# Mutations in an antibody Fv modelled against a DUF2147 protein

The target was a DUF2147 domain-containing protein from Bacteroidota, and the sequence used may represent a single domain of it. Its binding site combined strand residues with loops and offered lysine, aromatic and aliphatic side chains alongside several glycines.

Target sequence: MKHLFFAVTILLVSANTFAQKFAPEQIIGVWKSEDYKIEFFKDGDSYAAKLLWSKDMFEADGKTSKKDDNNPDESLRDRPRQGITHITGLVYDDGEYLNGKLYSVQDGNTYGFKAELNEVDKLETRGYKGVPMLGKTVHWTRVP

The binder was an antibody Fv of 222 residues.

Starting design: VH: QVQLQESGAELVRPGASVKLSCKASGYTSPDEWHNWVKQRPGQGLEWIGNIDSEEGKTNYNQKFKDKATLTVDKSSNTAYIQLSSPTSEDSAVYYCTRDDYNTTYWGQGTTLTVSA VL: DIQLTQSPALMSASPGEKVTMTCSASSSTYFSYWYQQKPRSSPKPWIYLDDVLASGVPARFSGSGSGTSYSLTISSMEAEDAATYYCQQFKGPKLTFGGGTKLELK

Structure prediction before any mutation:
Amino acid sequence: MKHLFFAVTILLVSANTFAQKFAPEQIIGVWKSEDYKIEFFKDGDSYAAKLLWSKDMFEADGKTSKKDDNNPDESLRDRPRQGITHITGLVYDDGEYLNGKLYSVQDGNTYGFKAELNEVDKLETRGYKGVPMLGKTVHWTRVP
Amino acid sequence: QVQLQESGAELVRPGASVKLSCKASGYTSPDEWHNWVKQRPGQGLEWIGNIDSEEGKTNYNQKFKDKATLTVDKSSNTAYIQLSSPTSEDSAVYYCTRDDYNTTYWGQGTTLTVSA
Amino acid sequence: DIQLTQSPALMSASPGEKVTMTCSASSSTYFSYWYQQKPRSSPKPWIYLDDVLASGVPARFSGSGSGTSYSLTISSMEAEDAATYYCQQFKGPKLTFGGGTKLELK
């Protein structure tokens, strides 16, 4: 007498576990860290950011922005620090924003800059001069 | 503000091991990398390798992997390069460098002469 | 590893001439750095991040990068600009130098 075995073939569909990448435009908006508040915007084919606030931005009156007096370009030294475009040239490539430049009002230096969205409301950035490993990482949260 | 003081010129016989030093003075960051760069007379710059001052982690140019050994003494803020079995091809100026946040500092260079 | 090719290896220019030298990289994703070296002296940082002048570098110098091609330009040659210029790039923790361009005063 023949026993019929129904073999239930479980079809294992391999899920491709690609990390989800955010749309390039998701960096646009206002972001804050402990010491800074900045606004990213699209600038042609790249992304840039304005410096909205920093910990030491204001004169003793708490209202007047300090000047960009450490700038190597003498013609820019009288401009207020508030509102300058201090991040430029970020190009989106495969989930990262690369090859940017960060100008620091604190020391007048320009650094390499890159960024990555960890979540829609969490941004990681790194300023560096040589190798990115020797840079400083800053974590940002989106300002609604 | 930061200065790199390299050891003095060396004259050695072929095969005699040699160790060059580079002392950093002034304020330094614990996460800095010391690079070593070779320049033969009339020739260009060759990167030998670097070493992390805090953990002593090294990266080498493959050409120099069997020639050079990089070490660091964290307490004296001094980086070292040891050259094994020197030949006339090792006669060169050896620079140390250190990157800080704003610029790259170069030592004055150490001239090594390996005489026949 | 990155390969950097500088050209020309040797060039000369008279005072006032425009000078352009190039550095070609095997990869396009990294900033270039430039150093000036005079005889019996250590190299000096000259240009970083493709086009940012190091402190004290005269404004007649400029740098640029496009694709895998990087350049250093002197708008008007001065006698003090005679030197050897090296390009450099980082890949991870590793450095690569170009072969150098020797610039002589004519």

Heavy- and light-chain residues carry the prefixes H: and L:, and residues without a prefix belong to the target. Numbering is sequential along each chain and follows no antibody scheme. All structures and changes in binding were computed, and none was confirmed by measurement.

The strand portion of the site comprised Gly100, Lys101, Thr110 to Gly112, Gly127, Tyr128 and Lys136. Loops contributed Asn99, Lys129 to Val131, and Met133 to Gly135. Each variant was built from and compared with the incumbent, the best design up to that point.

## H:Asp100 to Phe

Mutating H:Asp100 to Phe in CDR-H3 was predicted to be harmful. The aspartate had only grazed Lys129, and the variant could not be placed reliably on the target. A carboxylate near a lysine can contribute electrostatically without forming a salt bridge, so the loss of charge may have mattered, as may the bulk of the ring.

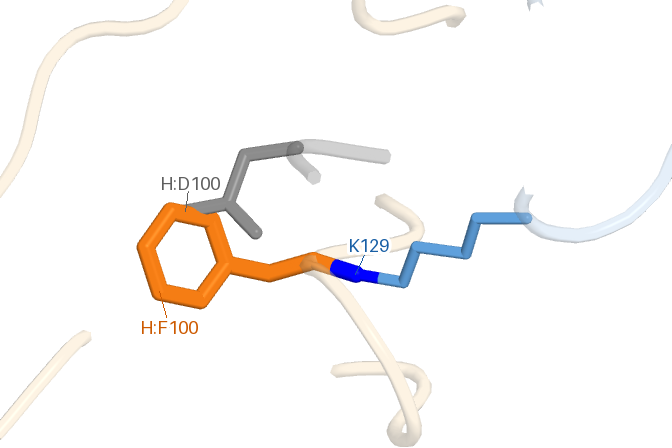
H:Asp100 to Phe beside Lys129, with the old side chain in gray, the new one in orange and the target in blue. These views use one predicted model apiece and draw its polar contacts as dashes; a bond that most other predictions lack is treated as absent in the text.

## L:Asp51 to Ser and L:Gly92 to Ala

The calculation disfavored the combination of L:Asp51 to Ser in CDR-L2 and L:Gly92 to Ala in CDR-L3. L:Asp51 had formed a salt bridge with Lys101, whereas L:Gly92 had lain at the fringe of Val131. No dependable binding geometry emerged for the variant. Serine cannot supply the charge for that bridge, a plausible cause, but the two effects were not separated.

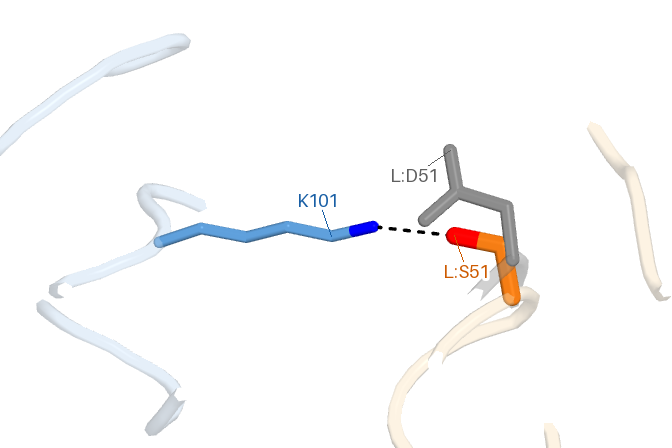
L:Asp51 to Ser, shown with Lys101.

## H:Trp33 to Gln

Predicted affinity decreased when H:Trp33 in CDR-H1 was changed to Gln. The indole had rested against Leu134, and with glutamine the position of the Fv became uncertain. A polar amide was probably a poor partner for this hydrophobic part of the target loop.

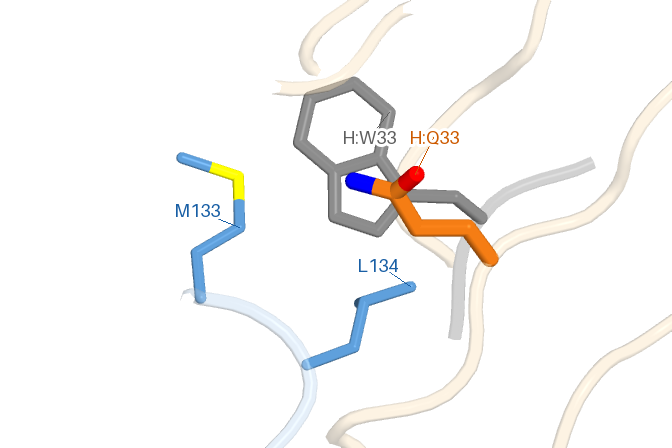
H:Trp33 to Gln, shown with Met133 and Leu134.

## H:Thr103 to Val and L:Pro93 to Ser

Together, H:Thr103 to Val in CDR-H3 and L:Pro93 to Ser in CDR-L3 were expected to hurt binding. The threonine had made marginal contact with Lys129, and the proline had packed against Met133. The variant yielded no trustworthy model of the complex. Valine kept the branched shape of threonine without its hydroxyl, while serine gave up a nonpolar ring that restrains the backbone. Either change could have been responsible.

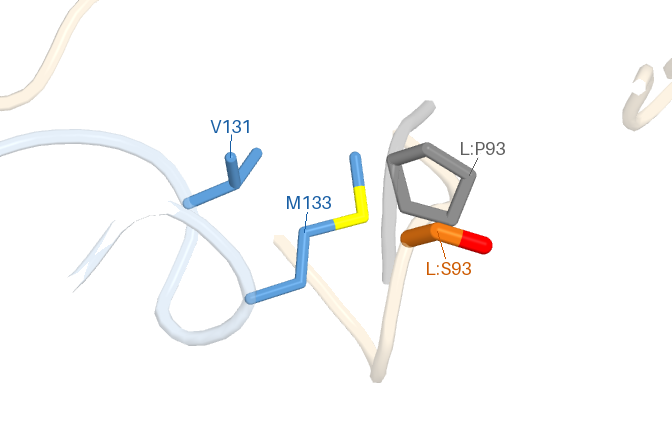
L:Pro93 to Ser, shown with Val131 and Met133.

## L:Thr29 to Val

The modelled interface deteriorated with L:Thr29 to Val in CDR-L1. The threonine had only brushed Asn99, yet the variant could not be positioned with confidence. These side chains are close in size, which suggested a role for the hydroxyl, perhaps in supporting the loop. The contacts alone did not explain the result.

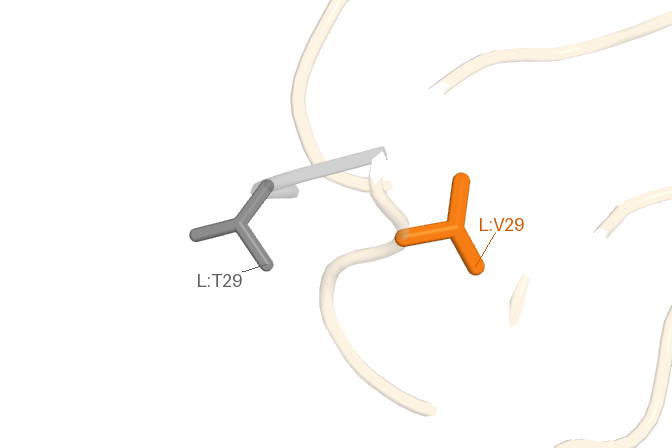
L:Thr29 to Val, with the variant laid onto the earlier design's pose and no target residue close enough to be drawn.

## H:Thr103 to Gly

H:Thr103 to Gly was predicted to be helpful, and this variant became the incumbent. The position touched Lys129 lightly both before and after, so no new contact accounted for the gain. Removing a β-branched side chain may have let CDR-H3 settle more comfortably against the target. That reading was compatible with the earlier valine variant, which had retained the branch, although it had also carried a second mutation.

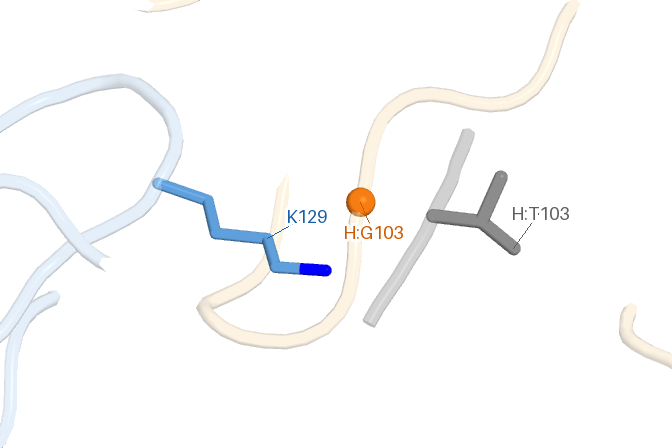
H:Thr103 to Gly, shown with Lys129.

## L:Tyr30 to Phe

Replacing L:Tyr30 with Phe in CDR-L1 was disfavored by the calculation. The tyrosine had been in glancing contact with Asn99, and the variant's placement was unreliable. No hydrogen bond to the target had been present to lose. One possibility was that a large, wholly nonpolar ring suited this polar edge of the site poorly.

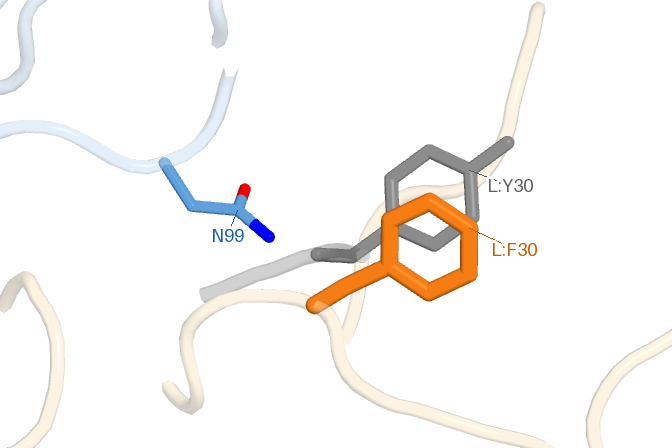
L:Tyr30 to Phe, shown with Asn99.

## L:Tyr33 to Phe

L:Tyr33 to Phe, also in CDR-L1, lowered predicted affinity. The tyrosine had hydrogen-bonded to the backbone of Lys129, and the phenylalanine variant had no well-defined binding position. Because the ring was retained and only the hydroxyl removed, that bond was probably important. A backbone polar group covered by a binder generally needs a partner to replace the water it loses.

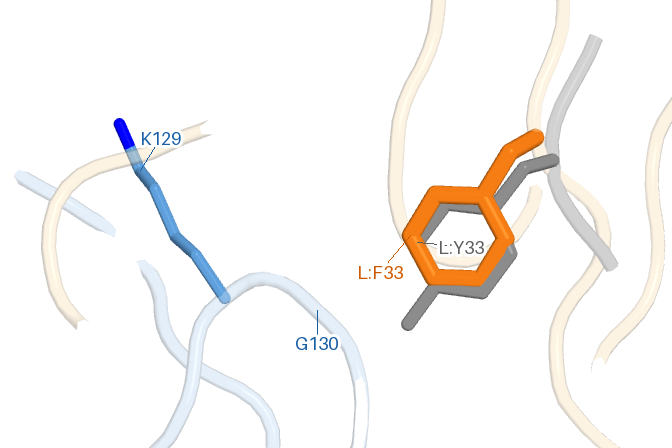
L:Tyr33 to Phe, shown with Lys129 and Gly130.

## H:Tyr101 to Val

The mutation of H:Tyr101 to Val in CDR-H3 was expected to hurt. The tyrosine had packed against Tyr111 and Lys136, whereas valine only skimmed Tyr111, Lys129 and Leu134. H:Trp33 gained packing on Met133, but this evidently did not compensate. Valine seemed too short to replace a ring that could lie against both an aromatic neighbor and the aliphatic stem of a lysine.

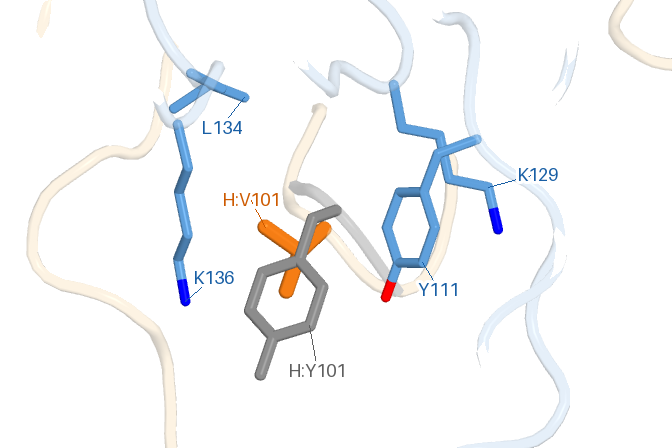
H:Tyr101 to Val, shown with Tyr111, Lys129, Leu134 and Lys136.

## L:Thr29 to Gln and L:Phe31 to Arg

Predicted affinity fell sharply with the CDR-L1 pair L:Thr29 to Gln and L:Phe31 to Arg. In the incumbent, the threonine had made faint contact with Asp93 and Asn99, and the phenylalanine had packed against Asn99, Lys101 and Tyr128. No credible arrangement was obtained for the variant. Arginine may have both disrupted that packing and placed a positive charge near Lys101. Its share of the loss was unknown, particularly as mutating L:Thr29 alone had already been disfavored.

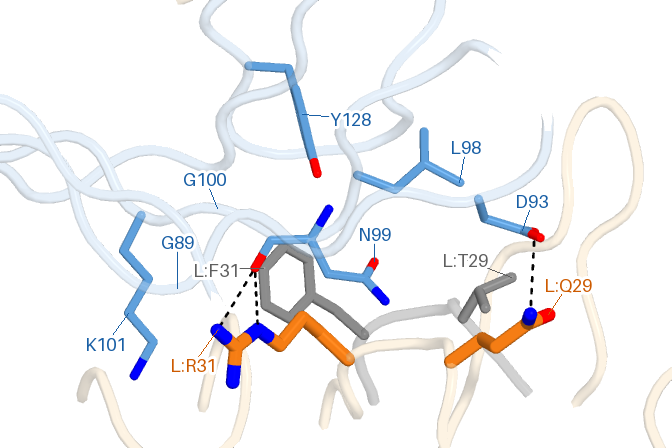
L:Phe31 to Arg and L:Thr29 to Gln, shown with target residues including Asp93, Asn99, Lys101 and Tyr128.

## L:Phe31 to Tyr

L:Phe31 to Tyr was predicted to be harmful. The original ring had sat against Asn99, Lys101 and Tyr128, and adding a hydroxyl left the complex poorly defined. The site may have lacked either room or a polar partner for the extra group. With the arginine variant, this suggested a preference for a nonpolar ring no larger than phenylalanine.

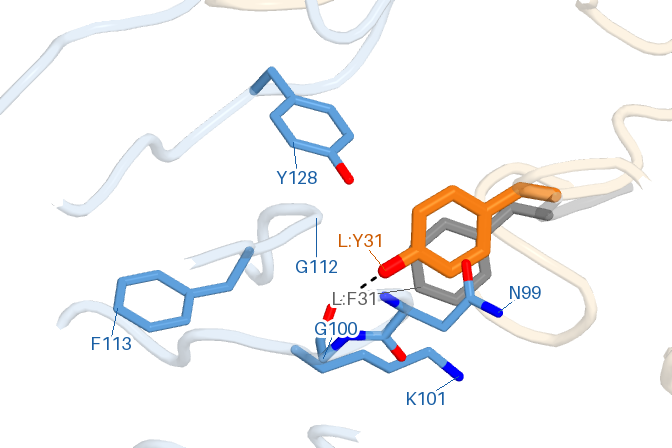
L:Phe31 to Tyr, shown with neighboring target residues including Asn99, Lys101, Gly112 and Tyr128.

## L:Pro93 to Phe

L:Pro93 to Phe was predicted to be harmless but brought no clear gain, and the incumbent was retained. Proline had only lightly touched Val131 and Met133 in the incumbent, while phenylalanine packed against both. The added hydrophobic contact may have been offset by the loss of proline's backbone restraint.

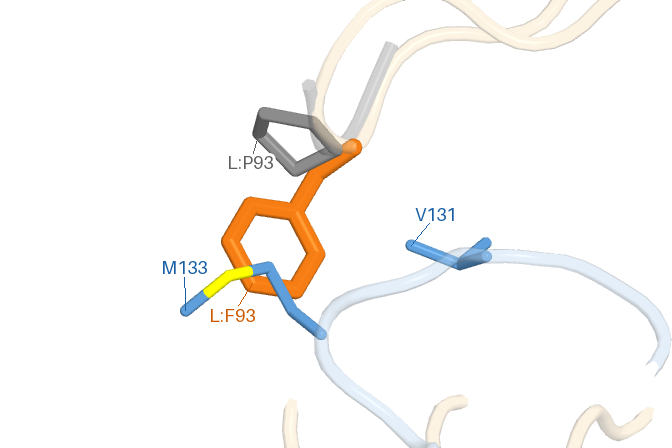
L:Pro93 to Phe, shown with Val131 and Met133.

## L:Tyr33 to Gln and L:Phe90 to Arg

With L:Tyr33 to Gln in CDR-L1 and L:Phe90 to Arg in CDR-L3, the modelled interface deteriorated. The hydrogen bond to the Lys129 backbone disappeared, and glutamine kept no consistent contact with the target. Arginine still packed against Gly130 and Val131, as phenylalanine had. The lost bond was a likely contributor, given the result for L:Tyr33 to Phe, but a cost from placing a charge beside Val131 could not be excluded.

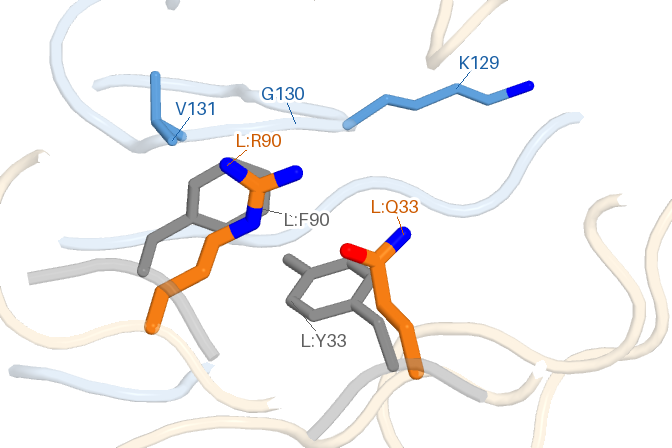
L:Phe90 to Arg and L:Tyr33 to Gln, shown with Lys129, Gly130 and Val131.

## L:Gly92 to Ser

The calculation disfavored L:Gly92 to Ser. Glycine had sat at the margin of Val131 and Met133, while serine made no lasting target contact. H:Trp33 gained packing on Met133 and H:Tyr101 on Gly127, but L:Phe90 lost its packing on Gly130. These shifts suggested that CDR-L3 depended on a conformation accessible to glycine, which could also have affected the earlier variant carrying alanine here.

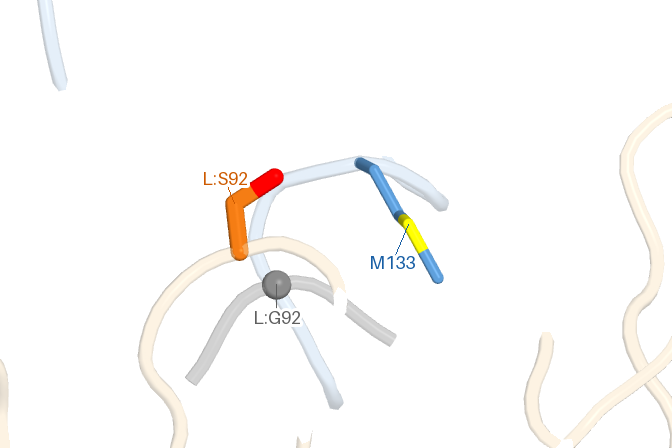
L:Gly92 to Ser, shown with Met133.

## H:Trp33 to Leu and H:Asp99 to Glu

Combining H:Trp33 to Leu in CDR-H1 with H:Asp99 to Glu in CDR-H3 increased predicted affinity, and both mutations were carried forward. Leucine packed against Met133 as well as Leu134, whereas tryptophan had packed only against Leu134. Glutamate kept the slight contacts of aspartate with Val131 and Leu134 and also reached Gly130. Unlike the earlier glutamine, leucine preserved hydrophobic character, and the longer acid may have fitted the loop better. Neither mutation was tested alone, so the gain belonged to the pair.

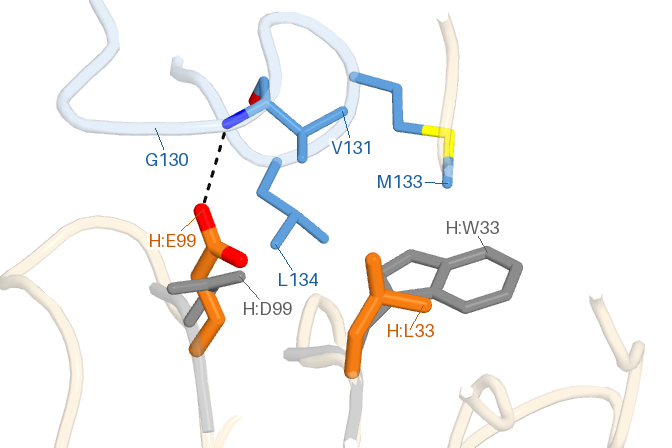
H:Trp33 to Leu and H:Asp99 to Glu, shown with Gly130, Val131, Met133 and Leu134.

## L:Tyr30 to Gly

L:Tyr30 to Gly was favored by the calculation and entered the incumbent. Contact with Asn99 remained slight and did not explain the improvement. Since phenylalanine had been disfavored here, the ring itself seemed to offer little. Removing it may have relieved crowding or given CDR-L1 more freedom to position the adjacent L:Phe31.

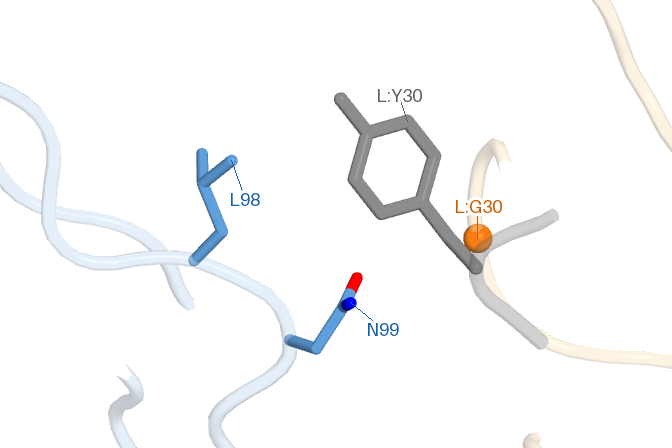
L:Tyr30 to Gly, shown with Leu98 and Asn99.

## Resulting design

The best design carried H:Trp33 to Leu, H:Asp99 to Glu, H:Thr103 to Gly and L:Tyr30 to Gly.

Final sequence: VH: QVQLQESGAELVRPGASVKLSCKASGYTSPDELHNWVKQRPGQGLEWIGNIDSEEGKTNYNQKFKDKATLTVDKSSNTAYIQLSSPTSEDSAVYYCTREDYNGTYWGQGTTLTVSA VL: DIQLTQSPALMSASPGEKVTMTCSASSSTGFSYWYQQKPRSSPKPWIYLDDVLASGVPARFSGSGSGTSYSLTISSMEAEDAATYYCQQFKGPKLTFGGGTKLELK

Its predicted binding was far better than that of the starting design, although the modelled interface was only moderately confident. In this model, H:Glu99 hydrogen-bonded to the backbone of Val131 and packed against Leu134, and H:Tyr101 lay against Gly135 as well as Tyr111 and Lys136.

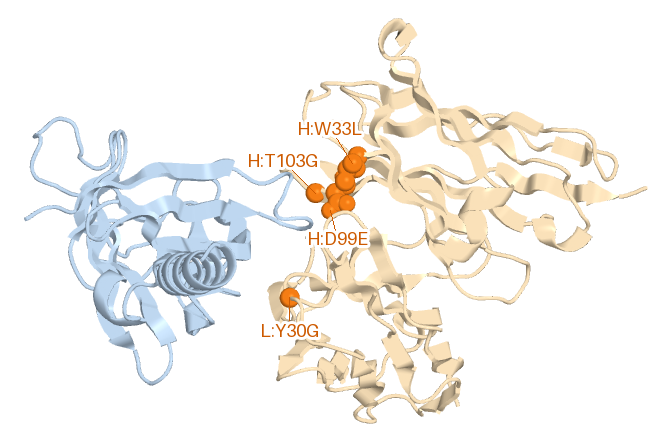
The final complex, with the target in pale blue, the binder in pale orange and side chains that differ from the start as orange spheres.

## What the predictions favored at this site

The predictions favored hydrophobic packing combined with a few well-placed polar groups. Aromatic rings served at H:Tyr101, against Tyr111 and Lys136, and at L:Phe31, against Asn99, Lys101 and Tyr128. The target loop was covered by H:Leu33 at Met133 and Leu134, and by L:Phe90 at Gly130 and Val131. Polar anchors came from L:Tyr33 and H:Glu99 to that loop's backbone, and from L:Asp51 to Lys101. Of these anchors, only the tyrosine was tested in isolation.

Several contacts were retained without being varied. L:Leu49 packed along Thr110 to Gly112 and made a backbone hydrogen bond to Lys101, L:Val52 met Thr110, and the framework residue L:Tyr48 lay against Lys129.

At the periphery, the calculation preferred glycine at H:103, L:30 and L:92, and threonine over valine at L:29. Extra hydrophobic bulk at L:93 brought no clear benefit. The changes to avoid, on these predictions, were removing the L:Tyr33 hydroxyl, adding one to L:Phe31, shortening H:Tyr101 to valine, placing glutamine at H:33, and exchanging H:Asp100 near Lys129 for phenylalanine.